Mutational analysis of a minibinder against a Bacillus DUF4352 protein

Target, a DUF4352 domain-containing protein from Bacillus: MYSSKLSNKDNQRFLILHKRYREDFSPYLLSFFMRKKANIGDELRVRDVIFKVNEVSTTTEINDGQFISYKPNNDGAIFYLVNITIRNAGQESITTDTSFFELHKDKIKYSPSRIITADSGFFYYEGINPGLSQTGSVTFEVPQNESGFVLQVQTGMFGTEKGEINLQ

Starting binder, 73 residues: ESRQNRYVRRPRRDVRRVLGGIREIVREAPSYAIAEELVFDELRYLKAEYQMHVDEDKARAYLRQIKAEVAAE

Predicted structure:
């Protein structure tokens, strides 16, 4: 006989299993099946951080002052600029870094370029106190004439919650 | 007692900190030749760390402008 411990209790077995399953996997399942999605101009919340892509653009060269410039490392590549606002909606300071951003085209993933300029128009990876925000462009090196990118955002390398922003 | 521990690693150098410090290097160095050497040492470090190109002729012209500005203070 199957356990009489759950006497007349198929519901209790399912309830206990649901309870364990939910508690053990709840954050994981939510992350896996329910990705947050947004478009350019939308605010998108991930954990205690609010992201908004303001615009995108491309350029073949980035100049920083009178004597510094940046060019794509590879033939056939271009810089893809994502102007983004990050707001700290939490109660503690956050430290931003390049793991917050990943550009996707189908299965291809791009990390931000190692370009840090003195120009205030570019995103500067630093701390953001509660209630404050930073706006700037994040740079990716991608093939020319490529389109249909999605920006994946998160709040750090070890975060489980992610958002997706359609950049087309 | 020793001074503050010189082995405490500075935060990672970046372009903003280097460019923002050029005027002070020119002001404080014992000579312009030394100031120029120190600035180009920093720029070489950044070039090695980033996808950065430095136009050396324009950088020298910029440093001469800073020298003139500092001298006029």
């Amino acid at each position: 006989m199957y356990s009489s411990k759950l006497s007349n209790k198929d519901n209790q077995r399912f309830l206990i299993l649901h309870k364990r399953y939910r508690e053990d996997f709840s954050p994981y399942l939510l992350s896996f099946f329910m990705r947050k999605k947004a478009n350019i101009g939308d605010e998108l919340r991930v954990r205690d951080v609010i992201f908004k892509v303001n615009e995108v653009s491309t350029t073949t060269e980035i100049n920083d002052g009178q004597f510094i410039s940046y060019k794509p490392n590879n033939d056939g590549a271009i810089f893809y600029l994502v102007n983004i606002t990050i707001r700290n909606a939490g109660q503690e300071s956050i430290t931003t870094d390049t793991s917050f951003f990943e550009l996707h085209k189908d299965k291809i993933k791009y990390s931000p370029s190692r370009i840090i300029t003195a120009d205030s128009g570019f995103f500067y990876y630093e701390g953001i106190n509660p209630g404050l925000s930073q706006t700037g462009s994040v740079t990716f090196e991608v093939p020319q004439n490529e389109s249909g990118f999605v920006l994946q955002v998160q709040t750090g390398m070890f975060g489980t919650e992610k958002g997706e922003i359609n950049l087309q | 007692e020793s001074r503050q521990n010189r082995y405490v690693r500075r935060p990672r150098r970046d372009v903003r900190r280097v460019l923002g410090g050029i005027r002070e290097i020119v002001r404080e160095a014992p000579s312009y030749a030394i100031a120029e050497e120190l600035v180009f040492d920093e720029l070489r470090y950044l070039k090695a760390e980033y996808q950065m190109h430095v136009d050396e002729d324009k950088a020298r012209a910029y440093l001469r402008q800073i020298k003139a500005e500092v001298a006029a203070e």

The site consisted mainly of target loops. Binder residues Leu19, Leu43, Lys58, Ala59 and Tyr62, from three helices, surrounded target Phe67, while His53 and Asp55 in a binder loop made backbone hydrogen bonds to target Ser69 and Phe67. Further contacts reached target Arg114, Ile116 and Tyr124.

All structures were modeled, and every binding outcome is a prediction rather than a measurement. Each variant was made from, and compared with, the best design so far, called the incumbent. Residues belong to the binder unless identified as the target's.

1. R16L/L19K was disfavored by the calculation, and the starting design remained the incumbent. In helix 1, Arg16 had lain against target Ala118 and Tyr124, and Leu19 against target Phe67 and Ile68. The variant could not be placed reliably. A charged lysine probably suited that nonpolar patch poorly, although losing the arginine may also have mattered.

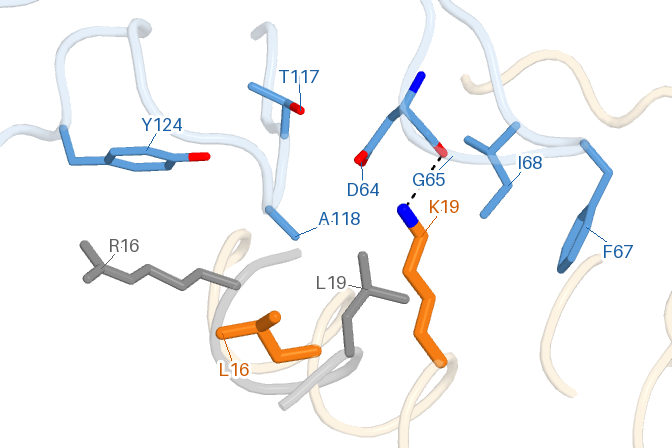
R16L and L19K near target Phe67, Ile68, Ala118 and Tyr124, with old side chains gray, new ones orange and target residues blue. Only one of the repeated predictions is pictured each time, with dashes for its possible hydrogen bonds; a bond that most other predictions lack is treated as absent in the text.

2. P11Q/I22M had higher predicted affinity and became the incumbent. Pro11 had made no persistent contact, whereas Gln11 hydrogen-bonded to target Tyr70. Met22 packed against target Phe67, which Ile22 had only grazed. The binder also shifted: Ser2 and Gln4 gained contacts, while Arg16 and Tyr50 lost some. Removing a proline from helix 1 and lengthening a nonpolar side chain could both have helped.

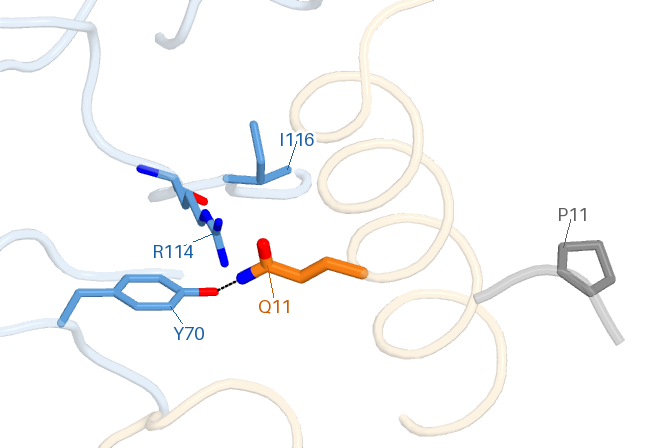
P11Q near target Tyr70, Arg114 and Ile116, with the old binder superimposed on the new pose.

3. R12L/V54N was predicted to be severely damaging and was discarded. Arg12 had packed against target Tyr124 and formed a salt bridge with target Glu126, a pairing leucine cannot make. Loop residue Val54 had only brushed target Phe67 and Ile68. No dependable binding geometry emerged, and the lost charge was a plausible but unisolated cause.

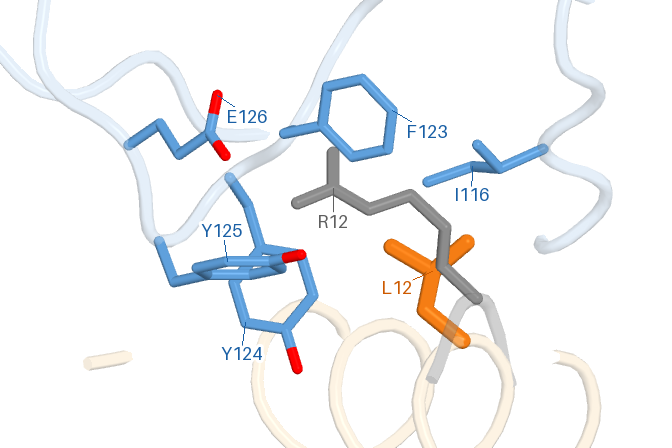
R12L near target Tyr124, Tyr125 and Glu126.

4. N5Q/R12L/H53Y was far inferior by the score, leaving the incumbent in place. Asn5 had hydrogen-bonded to target Asp97 and the backbone of target Thr96, an arrangement that a longer amide might not fit. His53 had rested against target Lys71 beside its backbone bond. The modeled placement was uncertain. This second setback involving R12L strengthened the suspicion that the arginine mattered.

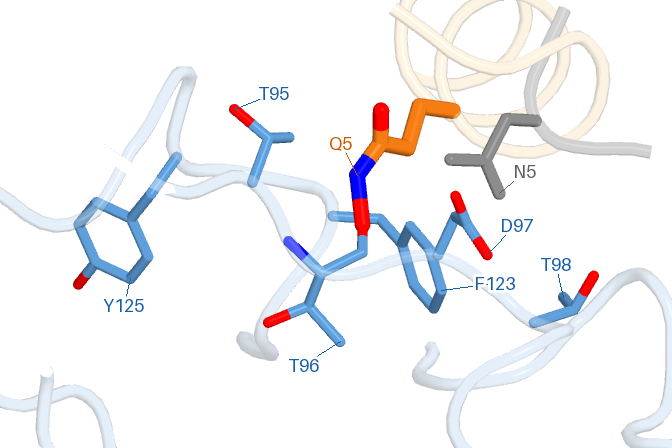
N5Q near target Thr96, Asp97 and Tyr125.

5. Y7F/L46R was strongly disfavored and was not retained. Tyr7 had packed against target Arg114, and Leu46 in helix 2 had lain at the edge of target Ile68. Phenylalanine kept the ring but lacked the hydroxyl, while arginine brought charge to a nonpolar position. Without a credible modeled complex, the two effects could not be separated.

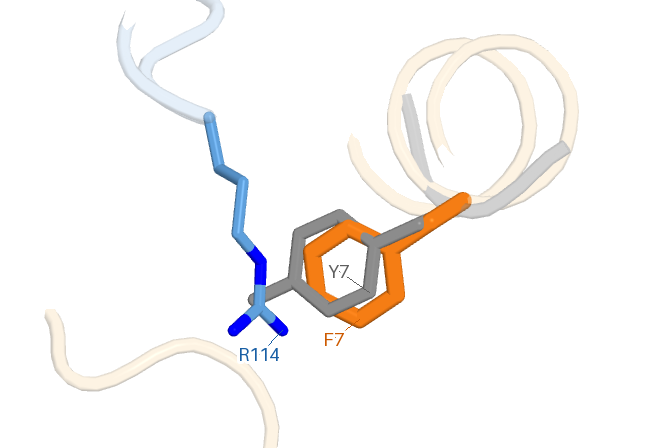
Y7F beside target Arg114.

6. M52N/K58F gave much lower predicted affinity and was dropped. Met52 had packed against target Ile68 and Tyr70, and Lys58 in helix 3 against target Phe67. The variant found no well-defined orientation. Asparagine offers little nonpolar surface, and a rigid ring may have fitted less well than lysine's flexible chain.

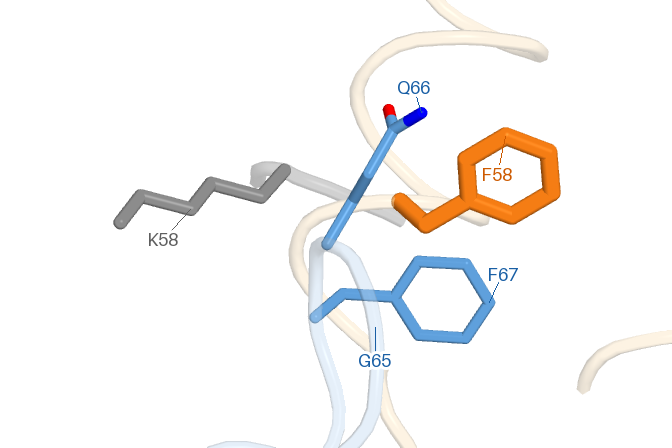
K58F near target Gln66 and Phe67, with the variant superimposed on the earlier design's pose.

7. N5R/L46F/Y62N was predicted to destabilize the complex greatly, so the incumbent stood. The mutations replaced Asn5 beside target Asp97, enlarged Leu46 near target Ile68, and removed the Tyr62 ring from target Gln66 and Phe67. No trustworthy arrangement resulted. Although arginine could in principle pair with the aspartate, any such benefit did not rescue this combination.

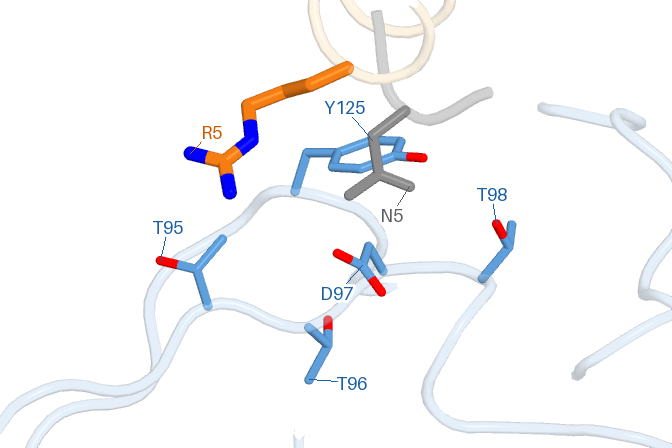
N5R near target Thr96, Asp97 and Tyr125.

8. L43F/V54L/D55W was rated far inferior and was set aside. All three positions bordered target Phe67: Leu43 had packed against it, Val54 had skimmed it, and Asp55 had both touched it and bonded to its backbone. The variant's position was unresolved. Three larger side chains may have crowded the region or distorted the binder loop.

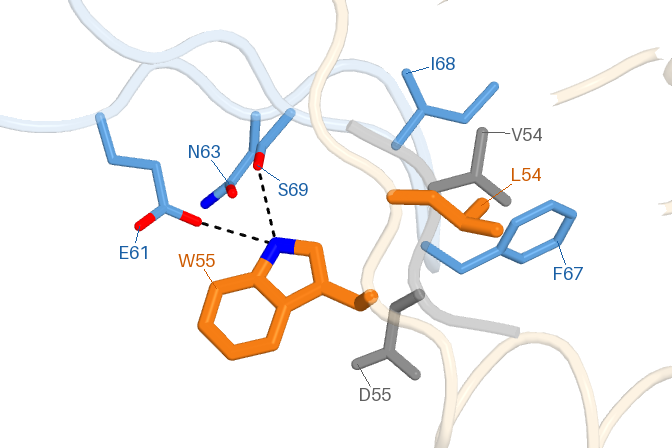
V54L and D55W near target Phe67, Ile68 and Ser69.

9. For Q4L/K58I, predicted affinity was much lower, and the incumbent was kept. Gln4 had contacted target Thr98 and Arg114 and hydrogen-bonded to the backbone of target Pro112 and Ser113. Leucine cannot make those side-chain bonds, and isoleucine put a shorter, branched chain where Lys58 had met target Phe67. No reliable complex showed which mattered, although both variants replacing Lys58 had now fared badly.

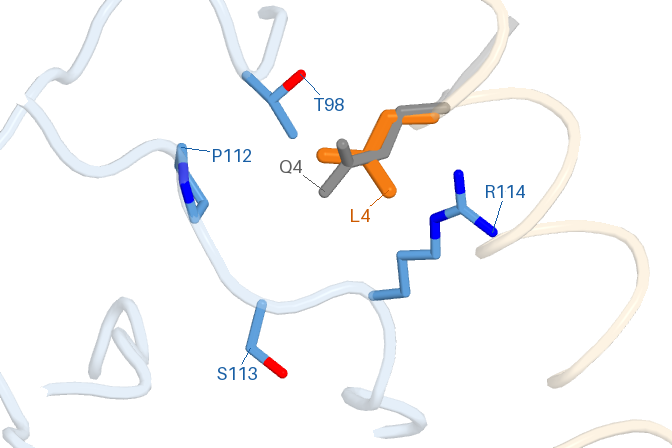
Q4L near target Thr98, Pro112, Ser113 and Arg114.

10. Q11F/V15K was predicted to be tolerated, scoring about level with the incumbent without replacing it. Phe11 exchanged the hydrogen bond to target Tyr70 for packing against target Tyr70 and Ile116. Lys15 formed a salt bridge with target Asp64, which Val15 had scarcely reached. The new interactions may simply have offset the lost bond and the cost of stripping water from charged groups.

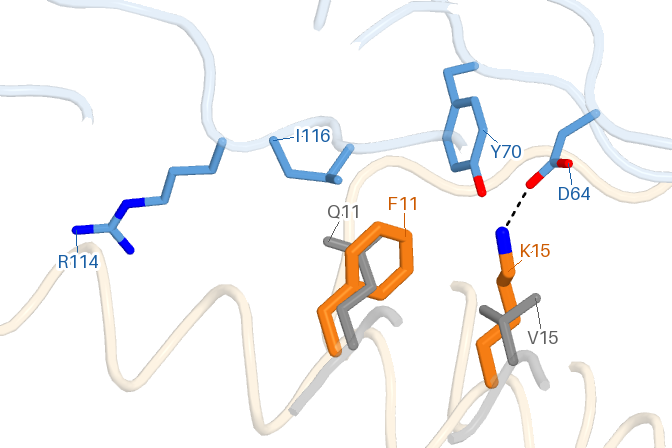
Q11F and V15K near target Asp64, Tyr70 and Ile116.

11. The calculation disfavored Y7N/V54Y, which was not carried forward. Asn7 lost the contact that Tyr7 had made with target Arg114, and Gln4 also stopped packing there. Tyr54 reached target Phe67 more fully than valine had, but neighboring Asp55 lost its packing against that ring. The added aromatic contact apparently did not compensate for these losses.

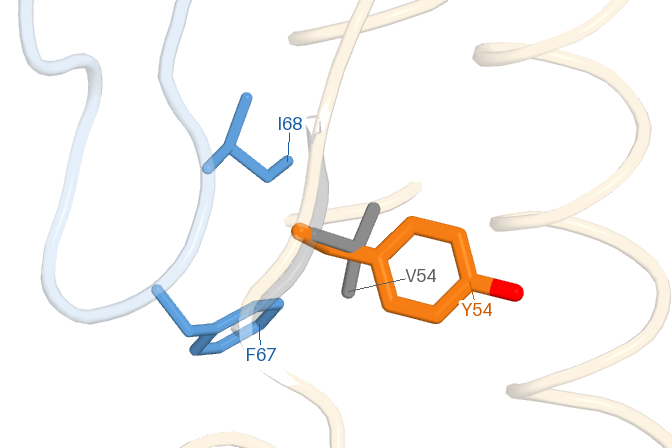
V54Y beside target Phe67 and Ile68.

12. Y7H/L43N was inferior by the score, and the incumbent was unchanged. His7 preserved the packing against target Arg114, but Asn43 hardly reached target Phe67, which Leu43 had covered. Gln4 gained a hydrogen bond to target Thr98 but lost its packing on target Arg114, and Asp55 lost its packing on target Phe67. Thinner nonpolar coverage of that ring was a reasonable explanation, although the histidine could have contributed.

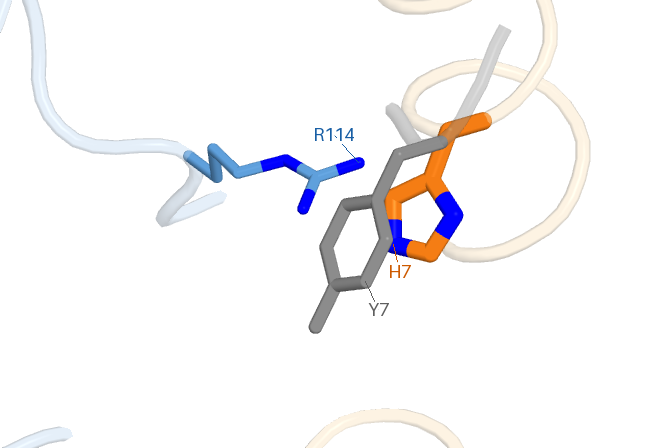
Y7H beside target Arg114.

13. L19A/M52K was predicted to be highly damaging and was rejected. Alanine removed most of the side chain that had met target Phe67, and lysine introduced charge where Met52 had packed against target Ile68 and Tyr70. The variant could not be positioned with confidence. Both mutations plausibly weakened the same hydrophobic patch.

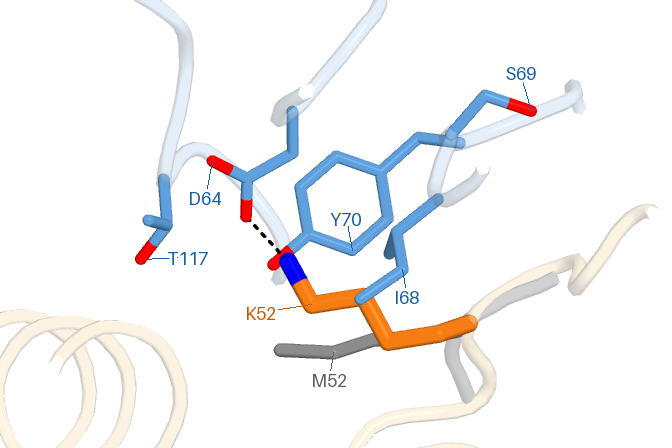
M52K near target Ile68, Ser69 and Tyr70.

14. V8L/V18F was far superior by the score and became the incumbent. Val8 had packed only against target Ile116, whereas Leu8 also reached target Arg114, Ile115 and Tyr124. Phe18 met target Phe67 from a position that had made no lasting contact. Arg12 additionally gained a salt bridge to target Asp64 and a hydrogen bond to the backbone of target Ile116. The two larger helix 1 side chains probably filled unused space, although their separate contributions were unknown.

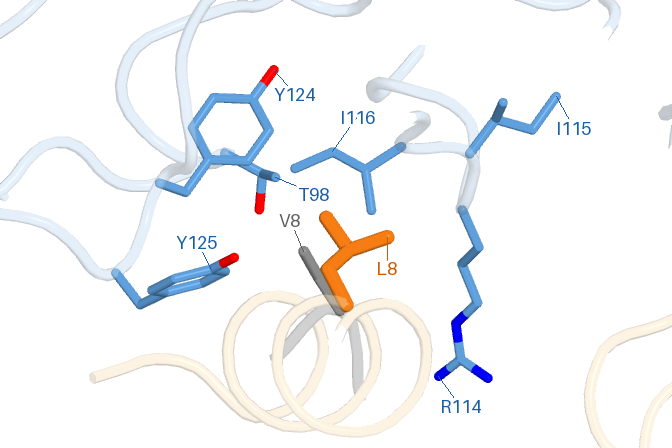
V8L near target Arg114, Ile115, Ile116 and Tyr124.

15. S2Y/M52V was heavily disfavored by the calculation and was abandoned. Ser2 had hydrogen-bonded to target Asp97 through both backbone and side chain, whereas Tyr2 made no stable contact. Asn5 also lost its bond to that aspartate, and Arg12 its bridge to target Asp64. Val52 still packed against target Ile68 and Tyr70. The contacts therefore pointed toward disruption of the N-terminal polar network, without excluding a cost from the smaller valine.

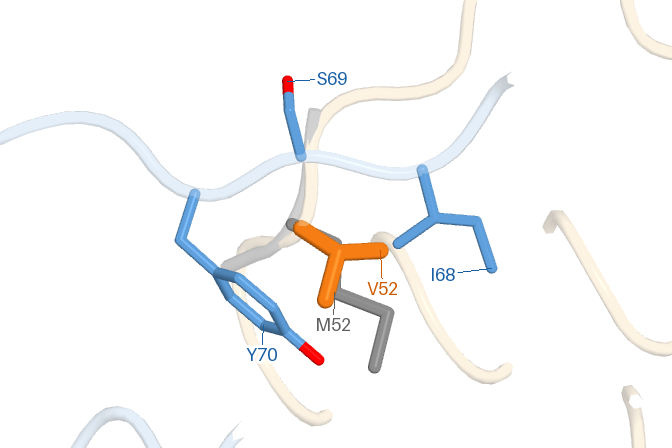
M52V near target Ile68, Ser69 and Tyr70.

16. R3E/Q4L/K47S was predicted to be advantageous and became the incumbent. Leu4 gave up glutamine's hydrogen bonds but packed against target Thr98, Pro112 and Arg114. Positions 3 and 47 made no consistent target contact before or after. Gln11 gained packing against target Ile116, but Glu1 approached the like-charged target Asp97 and Arg12 lost its bridge to target Asp64, so the contacts did not clearly explain the gain. Q4L had also appeared in variant 9, which suggested that K58I or the earlier background accounted for that result.

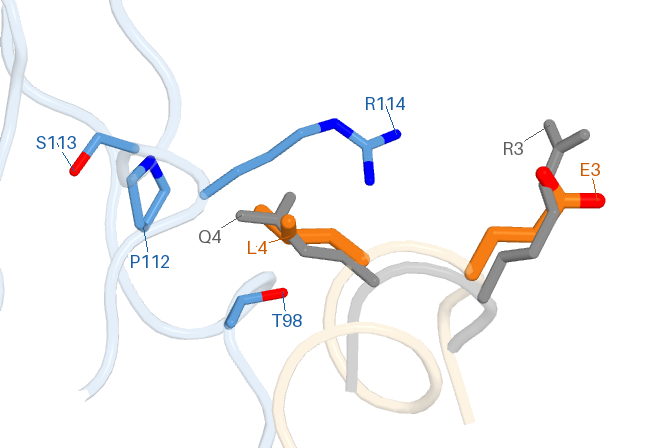
R3E and Q4L near target Thr98, Pro112, Ser113 and Arg114.

The best design overall was variant 16, carrying R3E/Q4L/V8L/P11Q/V18F/I22M/K47S. It was far superior to the starting binder by the score, and its interface was modeled with confidence.

Final binder: ESELNRYLRRQRRDVRRFLGGMREIVREAPSYAIAEELVFDELRYLSAEYQMHVDEDKARAYLRQIKAEVAAE

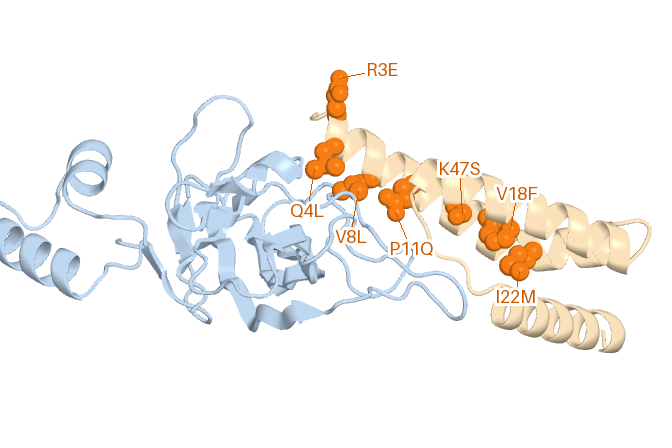
The final complex, with the target pale blue, the binder pale orange and side chains that differ from the start shown as orange spheres.

Against this target, the predictions favored a largely nonpolar enclosure for target Phe67, supplied by Phe18, Leu19, Met22, Leu43, Ala59, Tyr62 and the chain of Lys58. Beside it, Met52 covered target Ile68 and Tyr70, and the backbones of His53 and Asp55 paired with the target loop. Along target Pro112 to Ile116, the favored side chains were leucines at positions 4 and 8, tyrosine at 7 and glutamine at 11, where phenylalanine was tolerated together with Lys15. The polar contacts were best served by small hydrogen-bonding residues, Ser2 and Asn5, near target Asp97 and Thr98, and by Arg12, which ended up bridging target Asp119 and Glu126, with Arg16 also reaching target Asp119.

The calculations disfavored variants that shortened or charged the nonpolar residues around target Phe67 and Ile68, added bulk at positions 54 and 55, or replaced Ser2, Asn5, Tyr7, Arg12, Met52 or Lys58. Because every variant combined mutations, these preferences remain inferences about individual positions.